The target is a suppressor of fused domain protein from Bacteroidota, possibly one domain of a longer chain.

Target sequence: MTKYIAEPDMVFHEIISELVHIDVHWIKPSANYPYHILVTSGMSDLAMHVPDEVENKESYERAELMVVLPADWKIGEEEFQDDNNYWPVYFLKRLARFPHEYKTWLGYGHTIPNGMEAEDIANTGFGCMLLLPPMLSFDEEFLELKTKDGNLINFYAMIPVYKEEMDYKLEEGTDALLDLFDEYGISELVDIDRPNVCKDR

Starting minibinder: MREELEKRLGDKIIKFVVEVNDKGNYSIAKYISEEGGDLDAIILNSEVKLDDDPEKMAKIAKAIAKEQLDKFVEDYEE

The two are predicted to dock like this:
Amino acid sequence: MTKYIAEPDMVFHEIISELVHIDVHWIKPSANYPYHILVTSGMSDLAMHVPDEVENKESYERAELMVVLPADWKIGEEEFQDDNNYWPVYFLKRLARFPHEYKTWLGYGHTIPNGMEAEDIANTGFGCMLLLPPMLSFDEEFLELKTKDGNLINFYAMIPVYKEEMDYKLEEGTDALLDLFDEYGISELVDIDRPNVCKDR
Amino acid sequence: MREELEKRLGDKIIKFVVEVNDKGNYSIAKYISEEGGDLDAIILNSEVKLDDDPEKMAKIAKAIAKEQLDKFVEDYEE
């Protein structure tokens, strides 16, 4: 996990785990990567339940999640007492356990709403997390990590999106939503002020 | 195509909703709720199609949903 990313400067340990032990590692901004990167460990310690219908399902069984935050995001023990700063860590931990708790999998293009109504996350208008391959922050070699047994570990960027964007993706497909994101210049970097590209669709 | 698969496990209601549209895009939404409670664990999945034929994709999506529900029920009953 560390070969092509700056060394983690802080680890948000989870002391109690029923199925997996999830930690969140903080990689601070640098001149080469002017973003905070939060990345999970432990999610890939168990295989997810990938359906038999998925070709080469063994390649999709293990994952870790990450989120990319702007350099001015407030990170730290004191700052994280405020849910407006903490929600990325909260969702990383929740989603890292989710496939193991519910005997399912998480992969490219999956969307996970915040509750049945896709309720607003903290002080944002986002209501859902979209999982995509990371594009801004990692060398290709990092994205091909394997376990000691040679199993591939997939890394997915957790991208907050609006309910309308999730609805559009469910109707038109992931590629259609990504075309809109490209049109509006939207990336895996969290921006709580970005436009809802599907508000009137 | 839209189908619902539902199971009751003690005080929990487990519901999977499978949809496949005219383009062959599919989703499997997964709900867990407790009687009198607010536990709500939802995944809405939209995948790259495994088959271009919407009828075949509907059969595939239903098989996936059944497999995942059966595994969840099996482990939960321990």

The site spans a target helix bearing F98 and Y102, a strand from G109 to P113, a stretch from K169 to T174, and nearby loops. All structures and binding outcomes here are computed, not measured. Every substitution is in the binder, and each round builds on, and is compared with, the best design so far.

Problem: In round 1, are N21H and L44T predicted to make this a weaker binder?

Solution: Yes, weaker. Before, binder N21 on strand 2 hydrogen-bonds to the backbone of target E171, and L44 on strand 4 rests against target P113. Threonine offers less nonpolar surface, which may matter, but the variant has no reliable pose to inspect. The starting design stays.

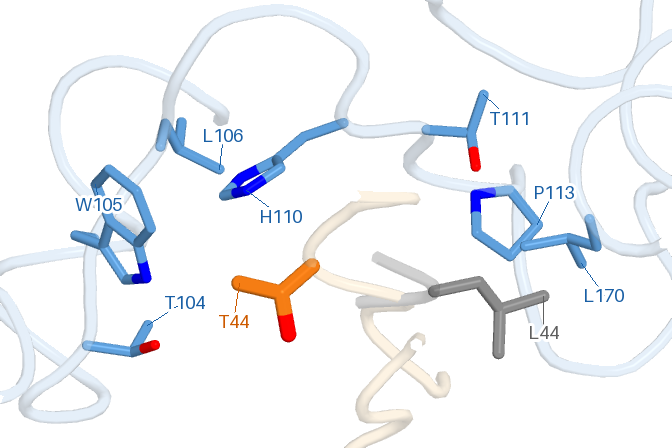
L44T overlaid on the earlier pose near target H110, T111 and P113, with the old side chain gray, the new orange and target residues blue. The close-ups each come from a single predicted structure, whose polar contacts are dashed; a bond that most other predictions lack is treated as absent in the text.

Problem: With I42R, E47Q and L50F in round 2, would the modelled grip loosen?

Solution: Yes, it would. On strand 4, isoleucine 42 lies against target G115 and M116, whereas arginine finds no lasting partner, perhaps because its charge suits that surface poorly. Binder Q47 keeps target W105 and H110, and loop residue F50 adds target V54 to E53. The set is dropped.

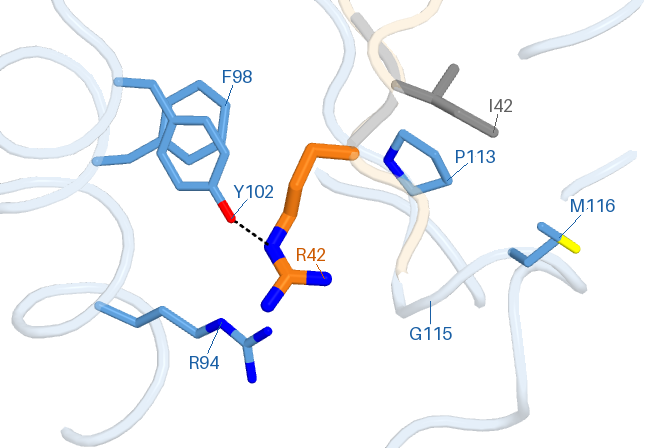
I42R near target F98, Y102, G115 and M116.

Problem: Is predicted binding lower or higher after I32V and F72I in round 3?

Solution: Lower. Binder residue 32, on strand 3, still meets target Y102, while helix residue 72 shifts from Y102 to target K103. Smaller side chains may cover the tyrosine less well, and new hydrogen bonds from binder K30 and Q68 apparently do not compensate. Neither substitution is kept.

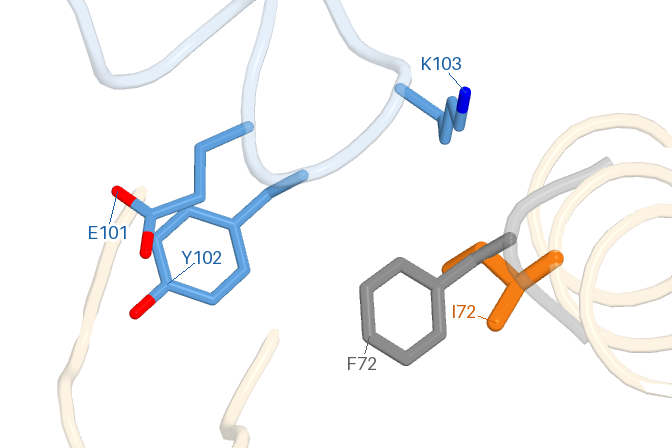
F72I beside target Y102 and K103.

Problem: How do N25V, K30L, E47G and F72Y change predicted affinity in round 4?

Solution: They probably lower it. On strand 3, V25 and L30 trade hydrogen bonds to target E171 and T104 for packing against target G173 and Y102. Binder G47 gives up target W105 and H110 for a backbone bond to T174, and binder Y72 stays on target Y102. The lost contacts may outweigh the new ones, and the starting design stands.

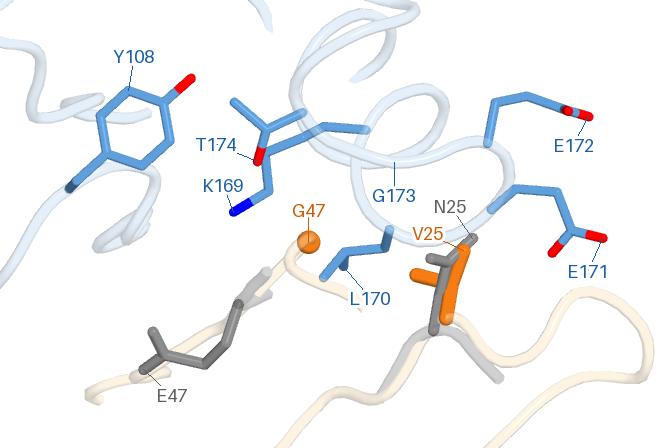
N25V and E47G near target E171, G173 and T174.

Problem: In round 5, do N21Y, S46G and V48D weaken predicted binding?

Solution: No, they strengthen it greatly. Binder Y21 replaces a hydrogen bond with packing against target L170 and E171. Binder residue 46 leaves L170 and, as glycine, bonds backbone to backbone with target T111, as paired strands do. In the following loop, valine 48 touches target Y108, whereas aspartate forms a salt bridge with target K169 and hydrogen-bonds to T174, including its backbone. These well-matched polar partners plausibly anchor the strand, though no substitution is tested alone. All three carry forward.

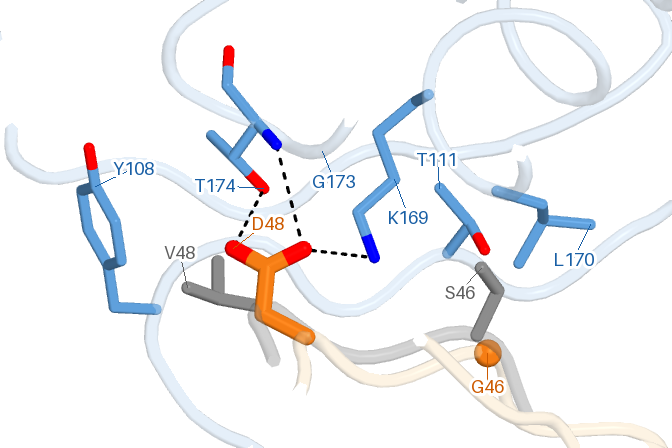
S46G and V48D near target T111, K169 and T174, with the old binder overlaid on the new pose.

Problem: Would Y21E, D22M, Q68L and F72Y loosen the predicted grip in round 6?

Solution: Yes, severely, and no dependable pose emerges. Binder D22M removes a like charge near target E171, but Y21E puts one where the ring packed. In the binder helix, leucine cannot make Q68's hydrogen bond to target T104, and Y72 adds a hydroxyl beside target Y102 and K103. The cause is unresolved, and all are discarded.

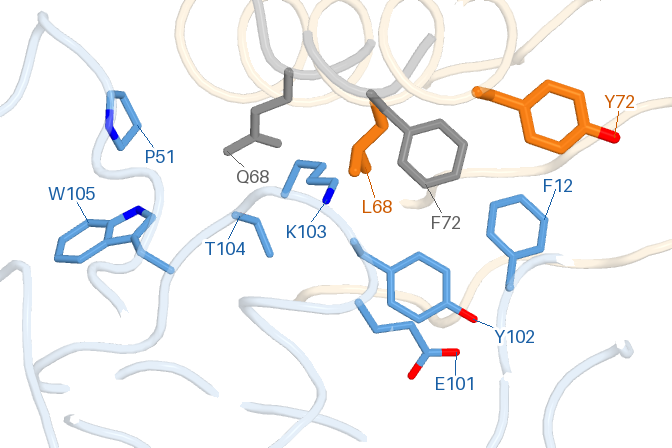
Q68L and F72Y overlaid on the earlier pose near target Y102, K103 and T104.

Problem: Is computed binding lower or higher after K23A and Y76F in round 7?

Solution: Much lower, with no trustworthy pose. Binder loop residue K23 forms a salt bridge with target E172, which alanine cannot do. Helix residue Y76 has no stable target contact, so the lost charge pair is the more evident suspect. The round 5 design stays.

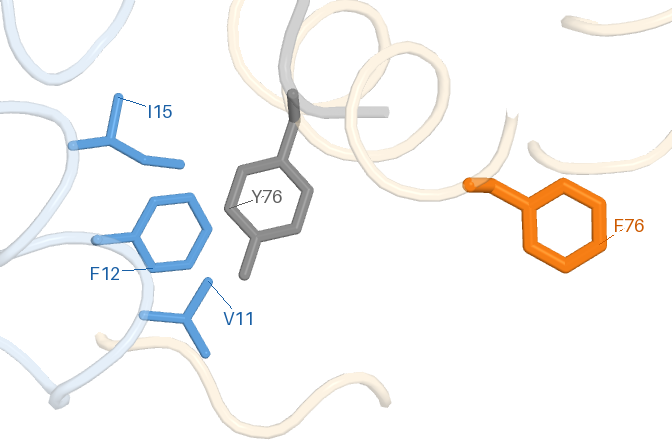
Y76F overlaid on the earlier pose near target V11, F12 and I15.

Problem: How do K23R, I32L and K71R affect expected affinity in round 8?

Solution: They probably lower it sharply. Binder R23 preserves the bridge to target E172, helix residue 71 still grazes target H49, and residue 32 moves from the edge of target Y102 to F12. Elsewhere, binder G46 loses its bond to target T111, and binder A29 and L44 leave target M116. These conservative changes may unsettle the sheet's fit, and none is kept.

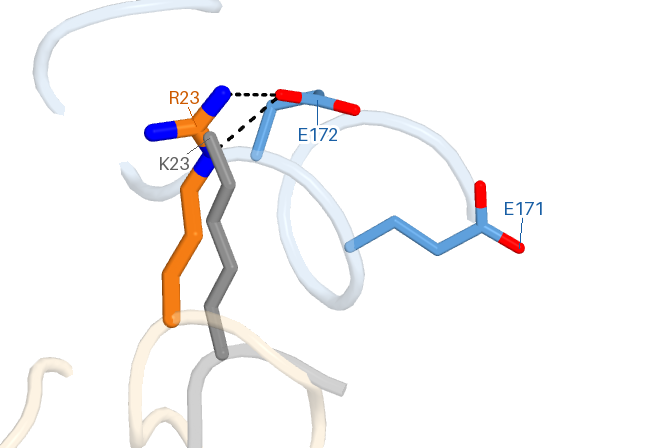
K23R beside target E171 and E172.

Problem: In round 9, are D22G, A29T and E47D expected to make a weaker binder?

Solution: Yes, far weaker, with the pose uncertain. Binder G22 sheds the like charge near target E171. However, threonine may crowd target M116 where binder A29 fits, and aspartate may be too short for binder E47's contacts with target W105 and H110. The set is rejected.

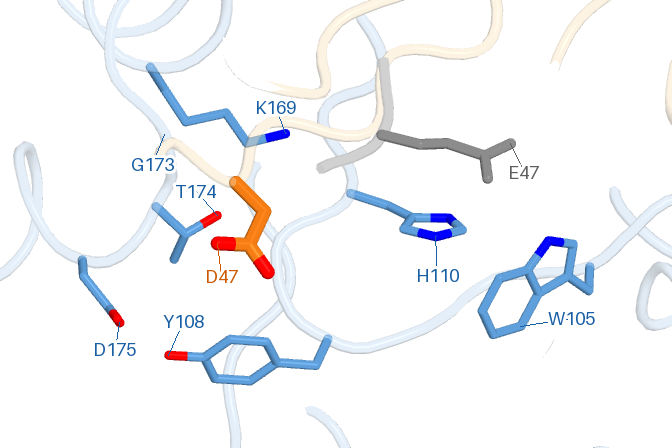
E47D overlaid on the earlier pose near target W105 and H110.

Problem: With K30L and D40E in round 10, would the modelled grip slacken?

Solution: No, it would tighten. Binder residue 30 lies against target Y102 before and after, and leucine may suit that ring better than charged lysine. Residue 40, on strand 4, has no lasting contact either way. Binder G46, E67 and Q68 gain hydrogen bonds to target K169, D52 and Y102, while those to target W105 and T104 disappear. Both substitutions carry forward. K30L also appears in unsuccessful round 4, so context seems to matter.

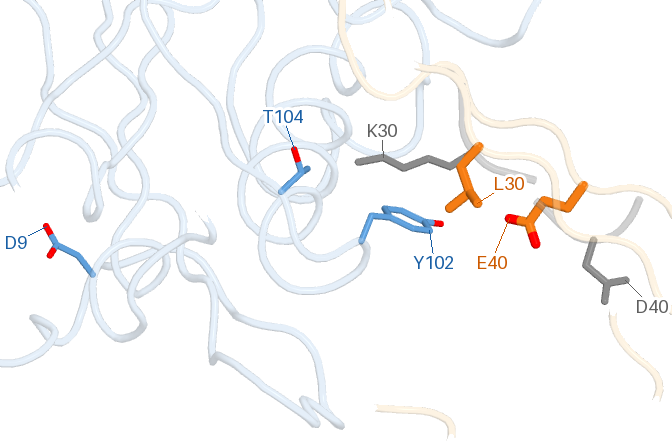
K30L and D40E near target D9, Y102 and T104.

Problem: Is predicted binding lower or higher after I64A and F72Y in round 11?

Solution: Far lower. In the binder helix, A64 keeps target P51 but loses E53, while Y72 leaves target Y102 and only brushes K103. Binder G46 also loses both hydrogen bonds, suggesting that poorer helix packing disturbs the neighbouring strand. Both substitutions are dropped.

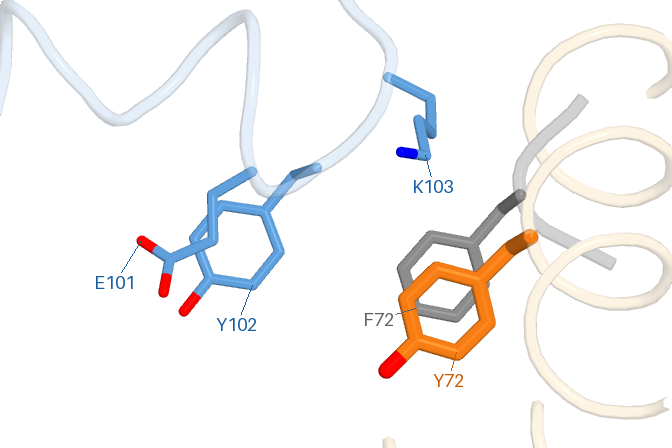
F72Y beside target Y102 and K103.

Problem: How do E34V, L44K and K71L change computed affinity in round 12?

Solution: They probably reduce it greatly. Beforehand, binder E34 on strand 3 has no regular partner, L44 skims target I112, and K71 lies against target H49 and K103, near the like charge of target K57. With no reliable new pose, these contacts do not explain the decline. The round 10 design stays.

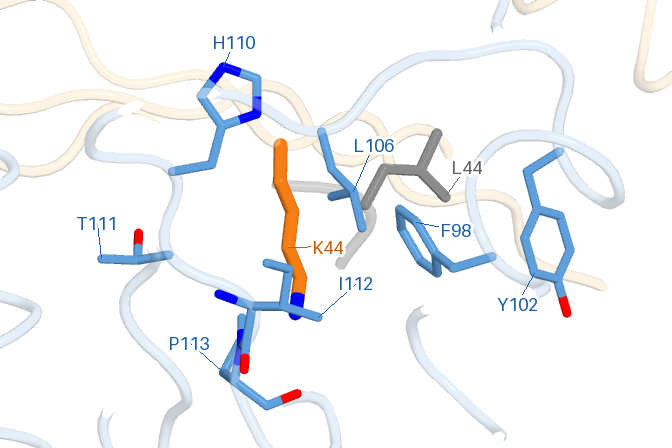
L44K overlaid on the earlier pose near target I112 and P113.

Problem: In round 13, do I42M, L44K, N45I and F72I weaken predicted binding?

Solution: No, they strengthen it. Binder residue 44 goes from skimming target I112 to packing against P113 and M116, plausibly through lysine's long hydrocarbon stem. Next to it, I45 gives up a hydrogen bond to the target W105 backbone but stays on H110, to which binder E47 now hydrogen-bonds. Binder M42 retains target Y102, and I72 retains Y102 and K103. All four carry forward. L44K and F72I each appear in an earlier losing set, so the credit belongs to the combination.

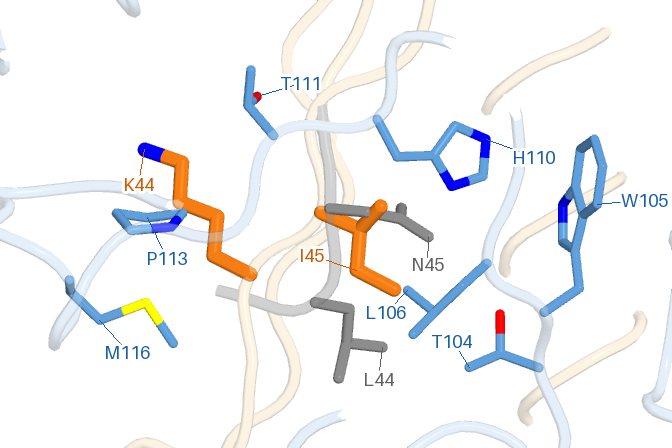
N45I and L44K near target H110, P113 and M116.

Problem: Would L30D, M42V, I45F and L50I loosen the predicted grip in round 14?

Solution: Yes, drastically, leaving no credible pose. Binder L30 and M42 both cover target Y102, and a charge at one with a shorter side chain at the other may spoil that packing. Binder F45 adds bulk by target H110, and I50 alters the branching by target E53. None is retained.

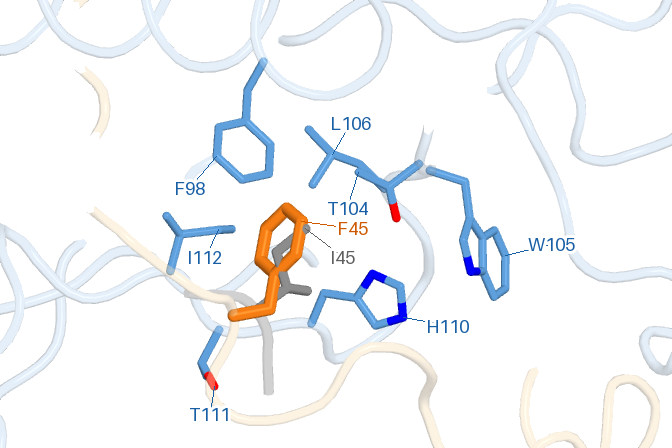
I45F overlaid on the earlier pose near target W105, H110 and I112.

Problem: Is expected binding lower or higher after E34V, I43A and E47I in round 15?

Solution: Much lower, and the pose is again unreliable. On strand 4, alanine probably cannot fill I43's place against target F98 and I112, and isoleucine cannot make E47's hydrogen bond to target H110. Binder residue 34 has no lasting contact to lose. The set is discarded.

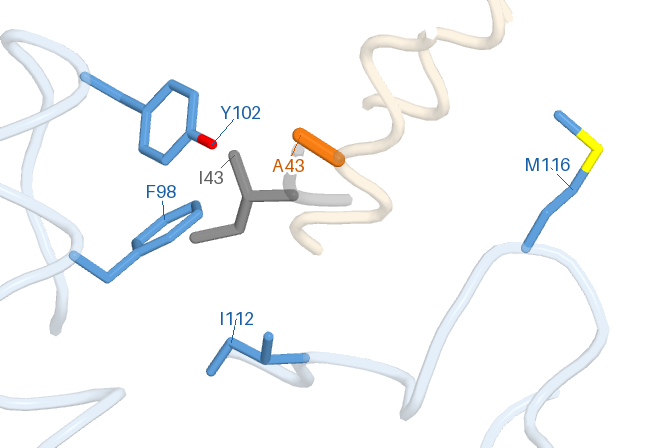
I43A overlaid on the earlier pose near target F98 and I112.

The best design overall comes from round 13. It carries N21Y, K30L, D40E, I42M, L44K, N45I, S46G, V48D and F72I, and is predicted to bind far better than the start, with a confidently modelled interface.

Final sequence: MREELEKRLGDKIIKFVVEVYDKGNYSIALYISEEGGDLEAMIKIGEDKLDDDPEKMAKIAKAIAKEQLDKIVEDYEE

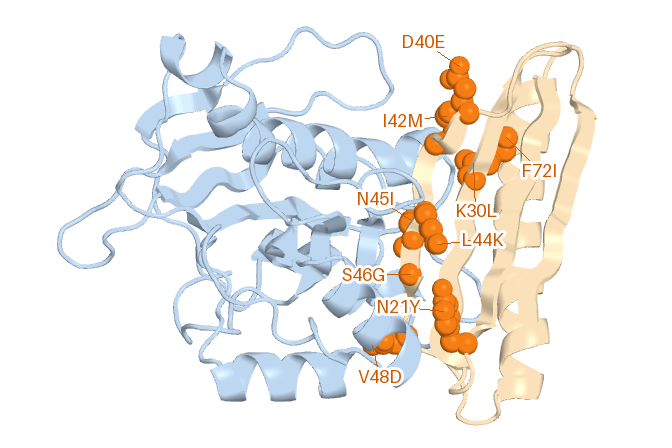
The final complex, with the target pale blue, the binder pale orange and side chains that differ from the start as orange spheres.

The predictions favor a binder strand laid along the target's, with glycine 46 bonding to target T111 and aspartate 48 engaging target K169 and T174. Nearby, they favor an aromatic residue at binder 21 against target L170, a positive charge at 23 for target E172, and glutamate at 47 by target H110.

They also favor nonpolar packing, with binder 30, 42 and 72 around target Y102, 43 against F98 and I112, 45 on H110, and 64 on P51 and E53. A long side chain at binder 44 can reach target P113 and M116.

The changes to avoid are tyrosine at binder 72, a charge at 21 or 42, aspartate at 30, alanine at 23, 43 or 64, and replacement of E47. Each appears only in sets predicted to bind worse, but always alongside other substitutions, so these cautions remain inferences.